# Redesigning an antibody Fv against a DNA methyltransferase

The target was DNA (cytosine-5-)-methyltransferase from *Acidithiobacillus ferrivorans*.

Target sequence: MPVPIIDLFAGPGGLGEGFASLKDHKLQPFFEIGLSIEKDAVAHRTLTLRAVFRRLHGTNDVKHYYRYIRGEIDEASFRGVPAVASAFEHATTEARCLELGKSDEASIDREIRAALKGQETWVLIGGPPCQAYSLAGR

Starting Fv, numbered sequentially along each chain: VH: QVQLVQSGAEVKKPGSSVKVSCKASGYTDDDYFINWVRQAPGQGLEWMGRVYVKYGTADYAEKFKKRVTITADKSTSTAYMELSSLRSEDTAVYYCARYGYGGGVEHYWGQGTLVTVSS VL: EIVLTQSPDFQSVTPKEKVTITCSANSALDYMYWYQQKPDQSPKLWVHGTSKLASGVPSRFSGSGSGTDFTLTINSLEAEDAATYYCHHLYTFPFTFGGGTKVEIK

Computed backbone of the complex, before any changes:
């Protein structure tokens, strides 16, 4: 199973996306983004769209993403495609718009634990400096 | 055709629990979410949480997390919402809903389940 | 949590006149959903993607807005439009609703 990533202070998702792109020799992902948190609404929109793309990538439905970014269809039409709508639904679990330190600490801990899926080895990233418990030295 | 059918109305005493069911039909897989929304008499709509039917994993509004448990049985395509420690202010119609995200995707709502909490 | 504030809470409007309902968010959103609810009925999706009408919704309805400010408009009120309208977002948890705007025929 891929190593879960918890991305605090995610911004638009660039660092998490870099980790999620890494593959092993069998072309399987090393990492899977479990949770990404960002307080800024504009950056959170980009973070969400990255999560949607990752879910569509490698499927025939990724063509709808490319039509959207080319301006050939609007966002409502893009989201109306069943596979895309599903990707946006799932993205709301992964990409959160909230400010750490202002949210209930117990609620955040519960969500982190759920995103870890019971795995004891996982990676914490973000800016300020990243910390990892086992695989961060890749 | 997707259809959501909920369990019938219930009358409960304060301090008890209620479990409302929502059976989805017309789906061919388990890759969907069921949301729970309530409406007190004469009041607005209030999102409580949702469950991903495939894995039974739930997301909760903070207001309800201590008293609500939302579950799913993918083998029967049925979602459940259980509210414990009932109070009179929990008297409401409870809806299940399947949201569509974006254009062309329909939203489906159950018929609602009236839960009355009185002594 | 994103708070949606609808205005007005209530409108009594002469038939054929314009109705404007606003929904303001305390944080920027990607877009808005609108629901229509009649007494003793489940809510019905009315507008999605901020401006796209749901199936069967008359063209006298329109939605607009971006960022924090969104609007639902009925260009010429018909009797069957008397209902309560809710804005709703699916941007991040919790998925909240506005307080509702009840529209009545005068």
């Amino acid at each position: 199973m891929p190593v879960p990533i918890i991305d605090l202070f995610a911004g638009p998702g660039g660092l998490g996306e870099g980790f999620a792109s890494l593959k092993d020799h069998k072309l399987q992902p090393f990492f899977e983004i479990g949770l990404s948190i960002e307080k800024d609404a504009v950056a959170h929109r980009t973070l969400t769209l990255r999560a949607v793309f990752r879910r569509l990538h490698g499927t025939n439905d990724v063509k709808h993403y490319y039509r959207y970014i080319r301006g050939e269809i609007d966002e409502a039409s893009f989201r109306g495609v069943p596979a895309v709508a599903s990707a946006f639904e799932h993205a709301t679990t992964e990409a959160r718009c909230l400010e750490l330190g202002k949210s209930d600490e117990a609620s955040i801990d519960r969500e982190i634990r759920a995103a870890l899926k019971g795995q004891e080895t996982w990676v914490l990233i973000g800016g300020p400096p990243c910390q990892a418990y086992s695989l961060a030295g890749r | 055709q997707v259809q959501l059918v909920q369990s019938g109305a219930e009358v409960k005493k304060p301090g008890s629990s209620v479990k409302v069911s929502c059976k989805a039909s017309g789906y061919t897989d388990d890759d969907y979410f069921i949301n729970w929304v309530r409406q007190a008499p004469g009041q607005g709509l209030e999102w409580m949480g949702r469950v991903y039917v495939k894995y039974g994993t739930a997301d909760y509004a903070e207001k309800f997390k201590k008293r609500v448990t939302i579950t799913a049985d993918k083998s029967t395509s049925t979602a459940y919402m259980e509210l414990s420690s009932l109070r009179s202010e929990d008297t409401a119609v409870y809806y299940c809903a399947r949201y569509g995200y974006g254009g062309g995707v329909e939203h489906y709502w159950g018929q609602g389940t009236l839960v009355t909490v009185s002594s | 949590e994103i708070v949606l504030t609808q205005s007005p809470d209530f409108q009594s409007v002469t038939p054929k006149e314009k109705v404007t309902i606003t929904c303001s968010a305390n944080s920027a959103l990607d877009y808005m959903y609108w629901y229509q609810q009649k007494p003793d009925q489940s809510p019905k999706l009315w507008v999605h993607g901020t401006s796209k009408l749901a199936s069967g919704v008359p063209s006298r309805f329109s939605g607009s807005g971006s960022g924090t400010d969104f609007t639902l408009t009925i260009n010429s009120l018909e009797a069957e439009d008397a209902a309560t309208y809710y804005c709703h977002h699916l941007y991040t948890f919790p998925f909240t609703f506005g307080g509702g705007t009840k529209v009545e025929i005068k």

All structures and binding outcomes described here were predicted by computation, and none was measured.

## Trial 1: Light-chain G49I

As for light-chain G49I, the binder ended up with weaker predicted binding than the starting design. The glycine, in CDR-L2, had only grazed target A76, whereas isoleucine packed against A76 and R79. Elsewhere, light-chain Y91 lost its packing against target R45. The branched side chain may have made room for itself by shifting the light chain slightly. The change was discarded.

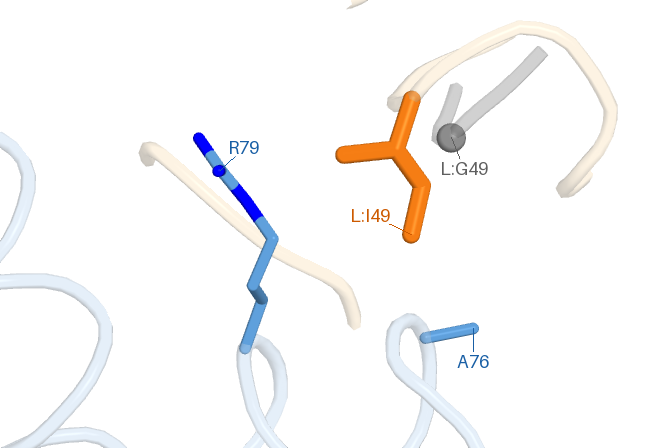
Light-chain G49I beside target A76 and R79, with the old side chain in gray, the new one in orange and target residues in blue. Only one of the repeated predictions is pictured each time, with dashes for its possible hydrogen bonds; the text goes by what most predictions agree on, which may be fewer bonds.

## Trial 2: Light-chain Y91P

In this binder, light-chain Y91P was predicted to reduce binding greatly. The CDR-L3 tyrosine had hydrogen-bonded to target H44 and the backbone of A41 while resting against H44, R45 and C97. The variant could not be placed reliably on the target, so its contacts were unknown. Proline lacks an amide hydrogen and restricts the backbone, so it may have distorted the loop as well as removing those interactions. The starting design was retained.

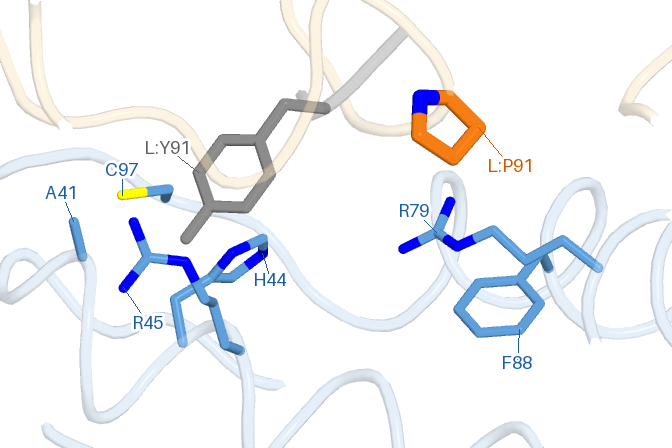
Light-chain Y91P, overlaid on the earlier design's pose, with target A41, H44, R45 and C97.

## Trial 3: Heavy-chain D31S + Y101W and light-chain D30Y + G49E

In silico, heavy-chain D31S + Y101W with light-chain D30Y + G49E sharply lowered the expected affinity. Heavy-chain D31 in CDR-H1 had hydrogen-bonded to target H90, and heavy-chain Y101 in CDR-H3 had lain against target A85 and E89. Light-chain D30 in CDR-L1 had formed a salt bridge with target R79, while light-chain G49 sat close to target A76.

No dependable bound structure emerged. Losing the salt bridge and crowding the glycine site were plausible costs, but no single change could be blamed. None was kept.

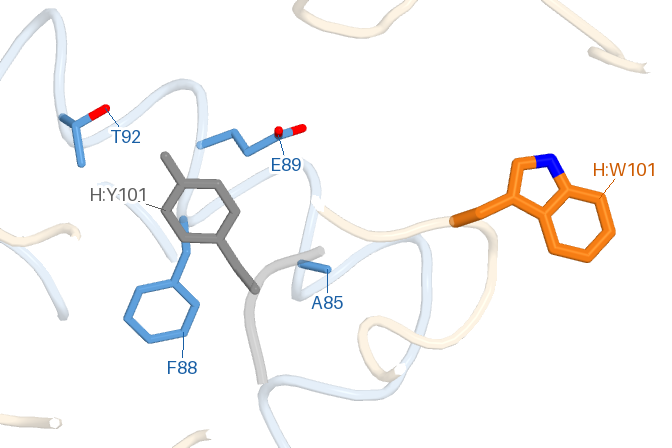
Heavy-chain Y101W, overlaid on the earlier design's pose, with target A85, F88, E89 and T92.

## Trial 4: Heavy-chain F33W + Y99H and light-chain L29K + Y91M

When heavy-chain F33W + Y99H and light-chain L29K + Y91M were introduced, modelled binding weakened greatly. Heavy-chain F33 in CDR-H1 had packed against target E89 and H90, and heavy-chain Y99 in CDR-H3 had brushed E89. The backbone of light-chain L29 in CDR-L1 had hydrogen-bonded to target R45, part of the patch covered by light-chain Y91.

The variant's position on the target was uncertain. A lysine near target R45 might have been repelled, or the larger tryptophan might have fitted poorly, but these effects could not be separated from the others. The starting design remained the best design so far.

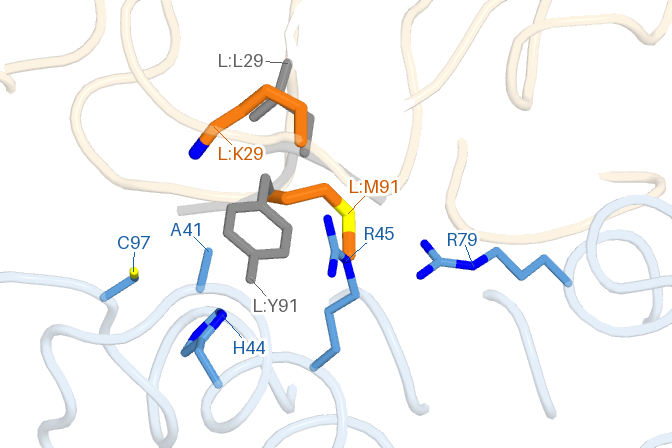
Light-chain Y91M + L29K, overlaid on the earlier design's pose, with target A41, H44, R45, R79 and C97.

## Trial 5: Heavy-chain G103S

The heavy-chain G103S variant showed essentially unchanged predicted binding. Glycine and serine alike only skimmed target G80 from CDR-H3, and the added hydroxyl found no partner on the target. Heavy-chain D59 came near the similarly charged target E111 without an evident net cost. The position appeared to tolerate a small side chain, but the change was not carried forward.

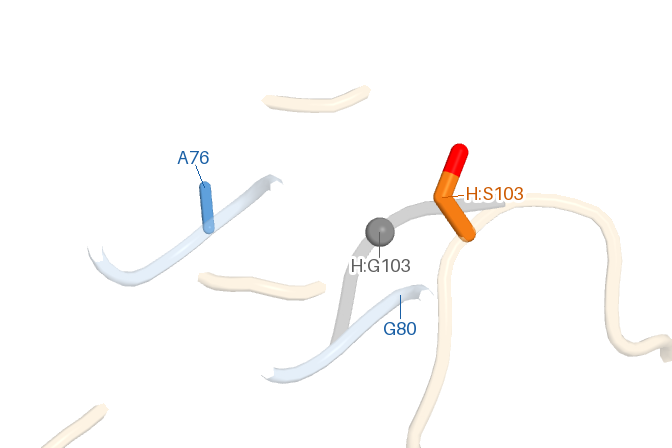
Heavy-chain G103S with target A76 and G80.

## Trial 6: Heavy-chain Y101F

As for heavy-chain Y101F, the binder ended up with better predicted binding. Tyrosine had packed against target A85 and E89. Phenylalanine kept those contacts and also reached F88 and T92 along the same helical face. Removing the polar hydroxyl probably let the ring settle more fully against the nonpolar parts of these residues. This variant became the best design so far.

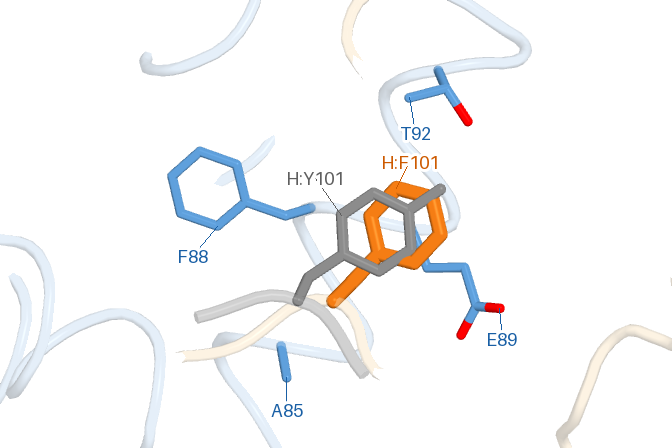
Heavy-chain Y101F with target A85, F88, E89 and T92.

## Trial 7: Heavy-chain D31E and light-chain A28M + K52I + Y91H

In this binder, heavy-chain D31E with light-chain A28M + K52I + Y91H severely reduced predicted binding. Light-chain A28 in CDR-L1 and K52 in CDR-L2 had made only glancing contact with target A41 and A76, respectively. More was at stake at heavy-chain D31, hydrogen-bonded to target H90, and light-chain Y91, bonded to target H44 and the A41 backbone.

A smaller, more polar histidine may have packed poorly against target H44, but no reliable complex was available to support that inference. The changes were dropped.

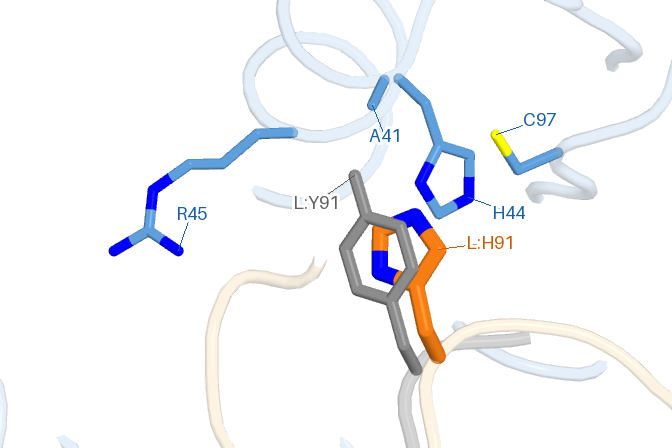
Light-chain Y91H, overlaid on the earlier design's pose, with target A41, H44, R45 and C97.

## Trial 8: Heavy-chain Y99F and light-chain S27Y + T92S + F93L

In silico, heavy-chain Y99F with light-chain S27Y + T92S + F93L raised the expected affinity. Light-chain S27 in CDR-L1 had lacked a consistent contact, whereas tyrosine reached target C97. In CDR-L3, light-chain S92 preserved the threonine's packing against target C97 and its hydrogen bond to that backbone. Light-chain L93 stayed against target R96 but gave up target T92 and T93. Heavy-chain F99, like the tyrosine, scarcely met target E89.

Elsewhere, heavy-chain D31 gained a salt bridge with target R55. Heavy-chain D59 lost its hydrogen bond to target T93 and approached the like charge of target E111, and heavy-chain K65 stopped packing against target R110. The new aromatic contact and salt bridge may have outweighed these costs, although no change was isolated. All four were carried forward.

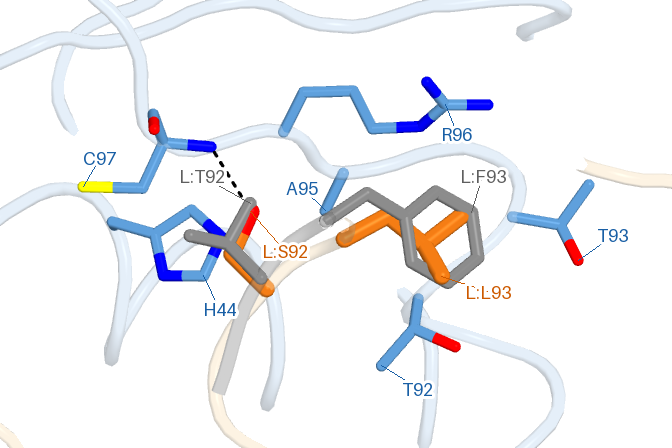
Light-chain T92S + F93L with target T92, T93, R96 and C97.

## Trial 9: Heavy-chain D31S + F101A + G103A

When heavy-chain D31S + F101A + G103A was introduced, computed binding became far weaker. Heavy-chain D31 had engaged target R55 and H90. Heavy-chain F101 had covered target A85, F88, E89 and T92 while its backbone hydrogen-bonded to R79, and heavy-chain G103 had lightly touched target R79 and G80.

The new contacts could not be assigned with confidence. Serine cannot form a salt bridge and alanine cannot fill the space of a ring, so the loss of charge and packing was a likely explanation. The trial 8 design was retained.

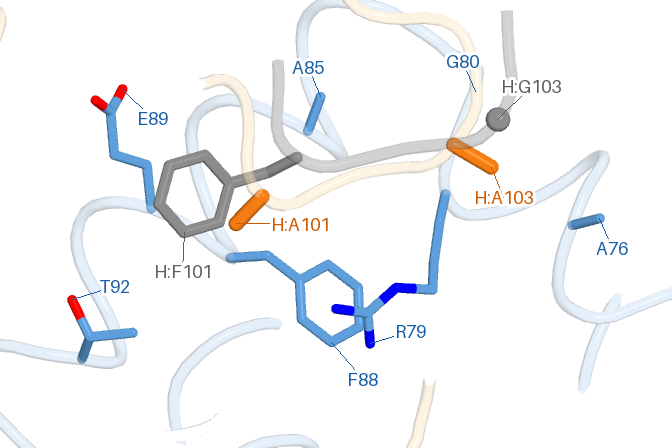
Heavy-chain F101A + G103A with target R79, G80, A85, F88, E89 and T92.

## Trial 10: Light-chain D30F + Y91R + L93R

The light-chain D30F + Y91R + L93R variant showed greatly reduced predicted binding. Light-chain D30 had paired with target R79, light-chain Y91 had engaged target A41, H44, R45 and C97, and light-chain L93 had rested on target R96.

The variant had no well-defined binding mode. Together, the changes removed a negative charge and added positive ones opposite an arginine-rich surface, which suggested electrostatic repulsion. They were discarded.

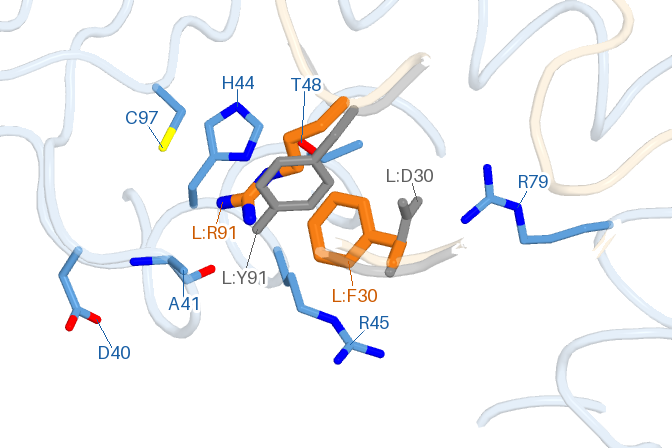
Light-chain Y91R + D30F, overlaid on the earlier design's pose, with target A41, H44, R45, R79 and C97.

## Trial 11: Heavy-chain D31E + F101H and light-chain D30Q

As for heavy-chain D31E + F101H with light-chain D30Q, the binder ended up with worse predicted binding. Heavy-chain E31 kept the salt bridge to target R55 but lost the hydrogen bond to H90. Heavy-chain H101 retained its backbone bond to target R79 and its packing against F88 and E89, but no longer covered A85 or T92. Neutral light-chain Q30 lay against target R45 instead of pairing with R79.

Elsewhere, light-chain K52 gained packing against target A76, light-chain S92 lost packing against target C97, and heavy-chain D59 moved away from target E111. The gains apparently did not repay the lost polar bonds and packing, and the trial 8 design stood.

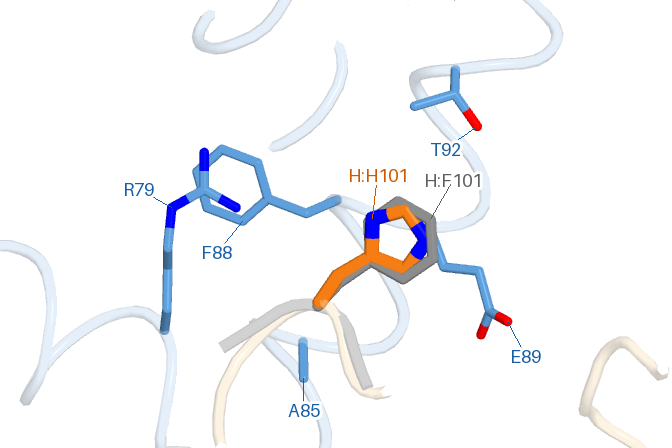
Heavy-chain F101H with target R79, A85, F88, E89 and T92.

## Trial 12: Heavy-chain Y52L and light-chain A28M + Y91L

In this binder, heavy-chain Y52L with light-chain A28M + Y91L boosted predicted binding. Heavy-chain L52 in CDR-H2 packed against target H90 as tyrosine had, and light-chain M28 still only grazed target A41. Light-chain L91 kept the packing against target H44 but surrendered the tyrosine's hydrogen bonds and its contact with R45 and C97. Meanwhile, light-chain I2 reached target C97, and heavy-chain K65 again met target R110.

These contacts did not fully explain the gain, but they indicated that the hydrogen bonds of light-chain Y91 were dispensable in this combination. The variant became the best design so far.

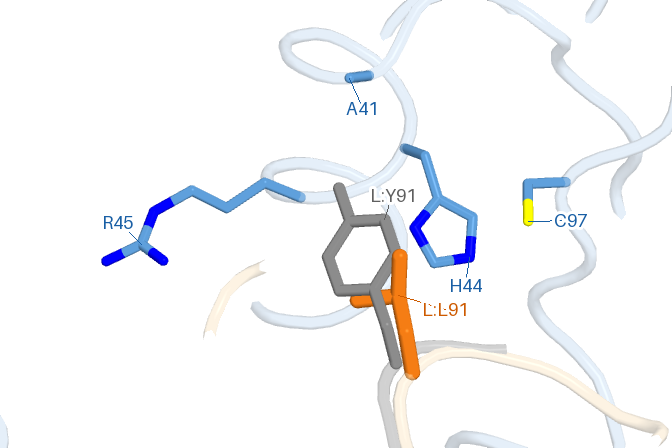
Light-chain Y91L with target A41, H44, R45 and C97.

## Trial 13: Heavy-chain F101W and light-chain Y27W + L90H + F95L

In silico, heavy-chain F101W with light-chain Y27W + L90H + F95L lowered the expected affinity. Heavy-chain W101 kept the phenylalanine's packing and added a hydrogen bond to target E89. Light-chain Y27 had by then hydrogen-bonded to the backbones of target K39 and A41 and packed against K39, A41 and C97. Tryptophan there lost A41 and gained target L98. In CDR-L3, light-chain H90 remained marginal to target T92, while light-chain L95 lost the packing that phenylalanine had made there.

Light-chain L91 and L93 picked up target C97 and T92, respectively, but light-chain I2 left C97 and heavy-chain D59 lost a salt bridge with target R96. The scattered losses may have outweighed the gains. None of the changes was kept.

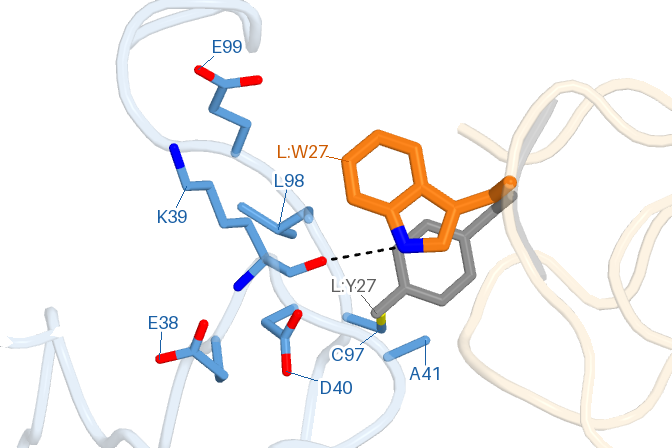
Light-chain Y27W with target K39, A41, C97 and L98.

## Trial 14: Heavy-chain F101Y

When heavy-chain F101Y was introduced, predicted binding weakened. Tyrosine still packed against target A85, F88 and E89, but contact with target T92 disappeared. This reversal of trial 6 in a different background strengthened the inference that the hydroxyl hindered the ring's fit. Phenylalanine was retained.

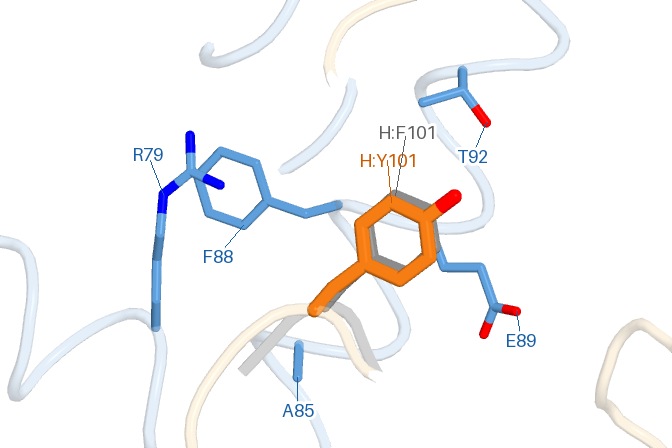
Heavy-chain F101Y with target R79, A85, F88, E89 and T92.

## The final design

The best design overall came from trial 12 and carried heavy-chain Y52L + Y99F + Y101F and light-chain S27Y + A28M + Y91L + T92S + F93L. Its predicted binding was far better than that of the starting design, although confidence in the modelled interface was only moderate.

Final sequence: VH: QVQLVQSGAEVKKPGSSVKVSCKASGYTDDDYFINWVRQAPGQGLEWMGRVLVKYGTADYAEKFKKRVTITADKSTSTAYMELSSLRSEDTAVYYCARFGFGGGVEHYWGQGTLVTVSS VL: EIVLTQSPDFQSVTPKEKVTITCSANYMLDYMYWYQQKPDQSPKLWVHGTSKLASGVPSRFSGSGSGTDFTLTINSLEAEDAATYYCHHLLSLPFTFGGGTKVEIK

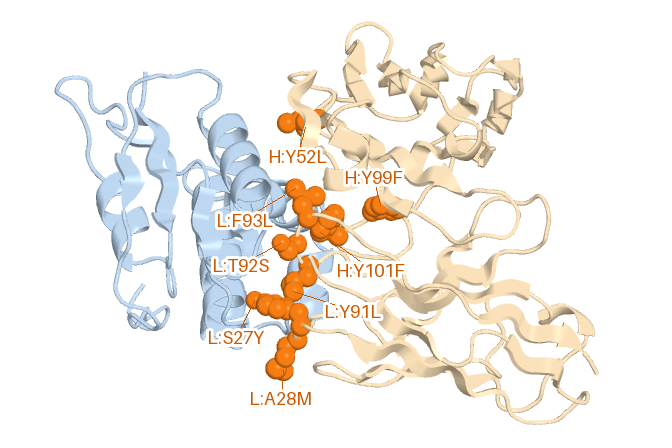
The final complex, with the target in pale blue, the binder in pale orange and side chains that differ from the start as orange spheres.

## What the target wanted from a binder

The predictions most clearly favored phenylalanine at heavy-chain 101, against target A85, F88, E89 and T92. It outperformed tyrosine in direct comparisons, while alanine, histidine and tryptophan appeared only in unfavorable combinations. Heavy-chain F33 and L52 extended the hydrophobic packing to target H90, and light-chain F95 covered target T92.

The favored design also matched the target's charges. Light-chain D30 and heavy-chain D31, D59 and E62 paired with target R79, R55, R96 and R110, respectively. Heavy-chain R98 paired with target E89, and heavy-chain R50 hydrogen-bonded to target T92 and T93. Grouped changes gave less direct support for tyrosine at light-chain 27 against target K39, A41 and C97, leucine at light-chain 91 against target H44, and a small hydroxyl-bearing residue at light-chain 92 beside the target C97 backbone.

The predictions disfavored proline at light-chain 91 and the bulk of isoleucine at light-chain 49. Less directly, they argued against removing the acids at light-chain 30 and heavy-chain 31, or adding positive charge opposite target R45 and R96.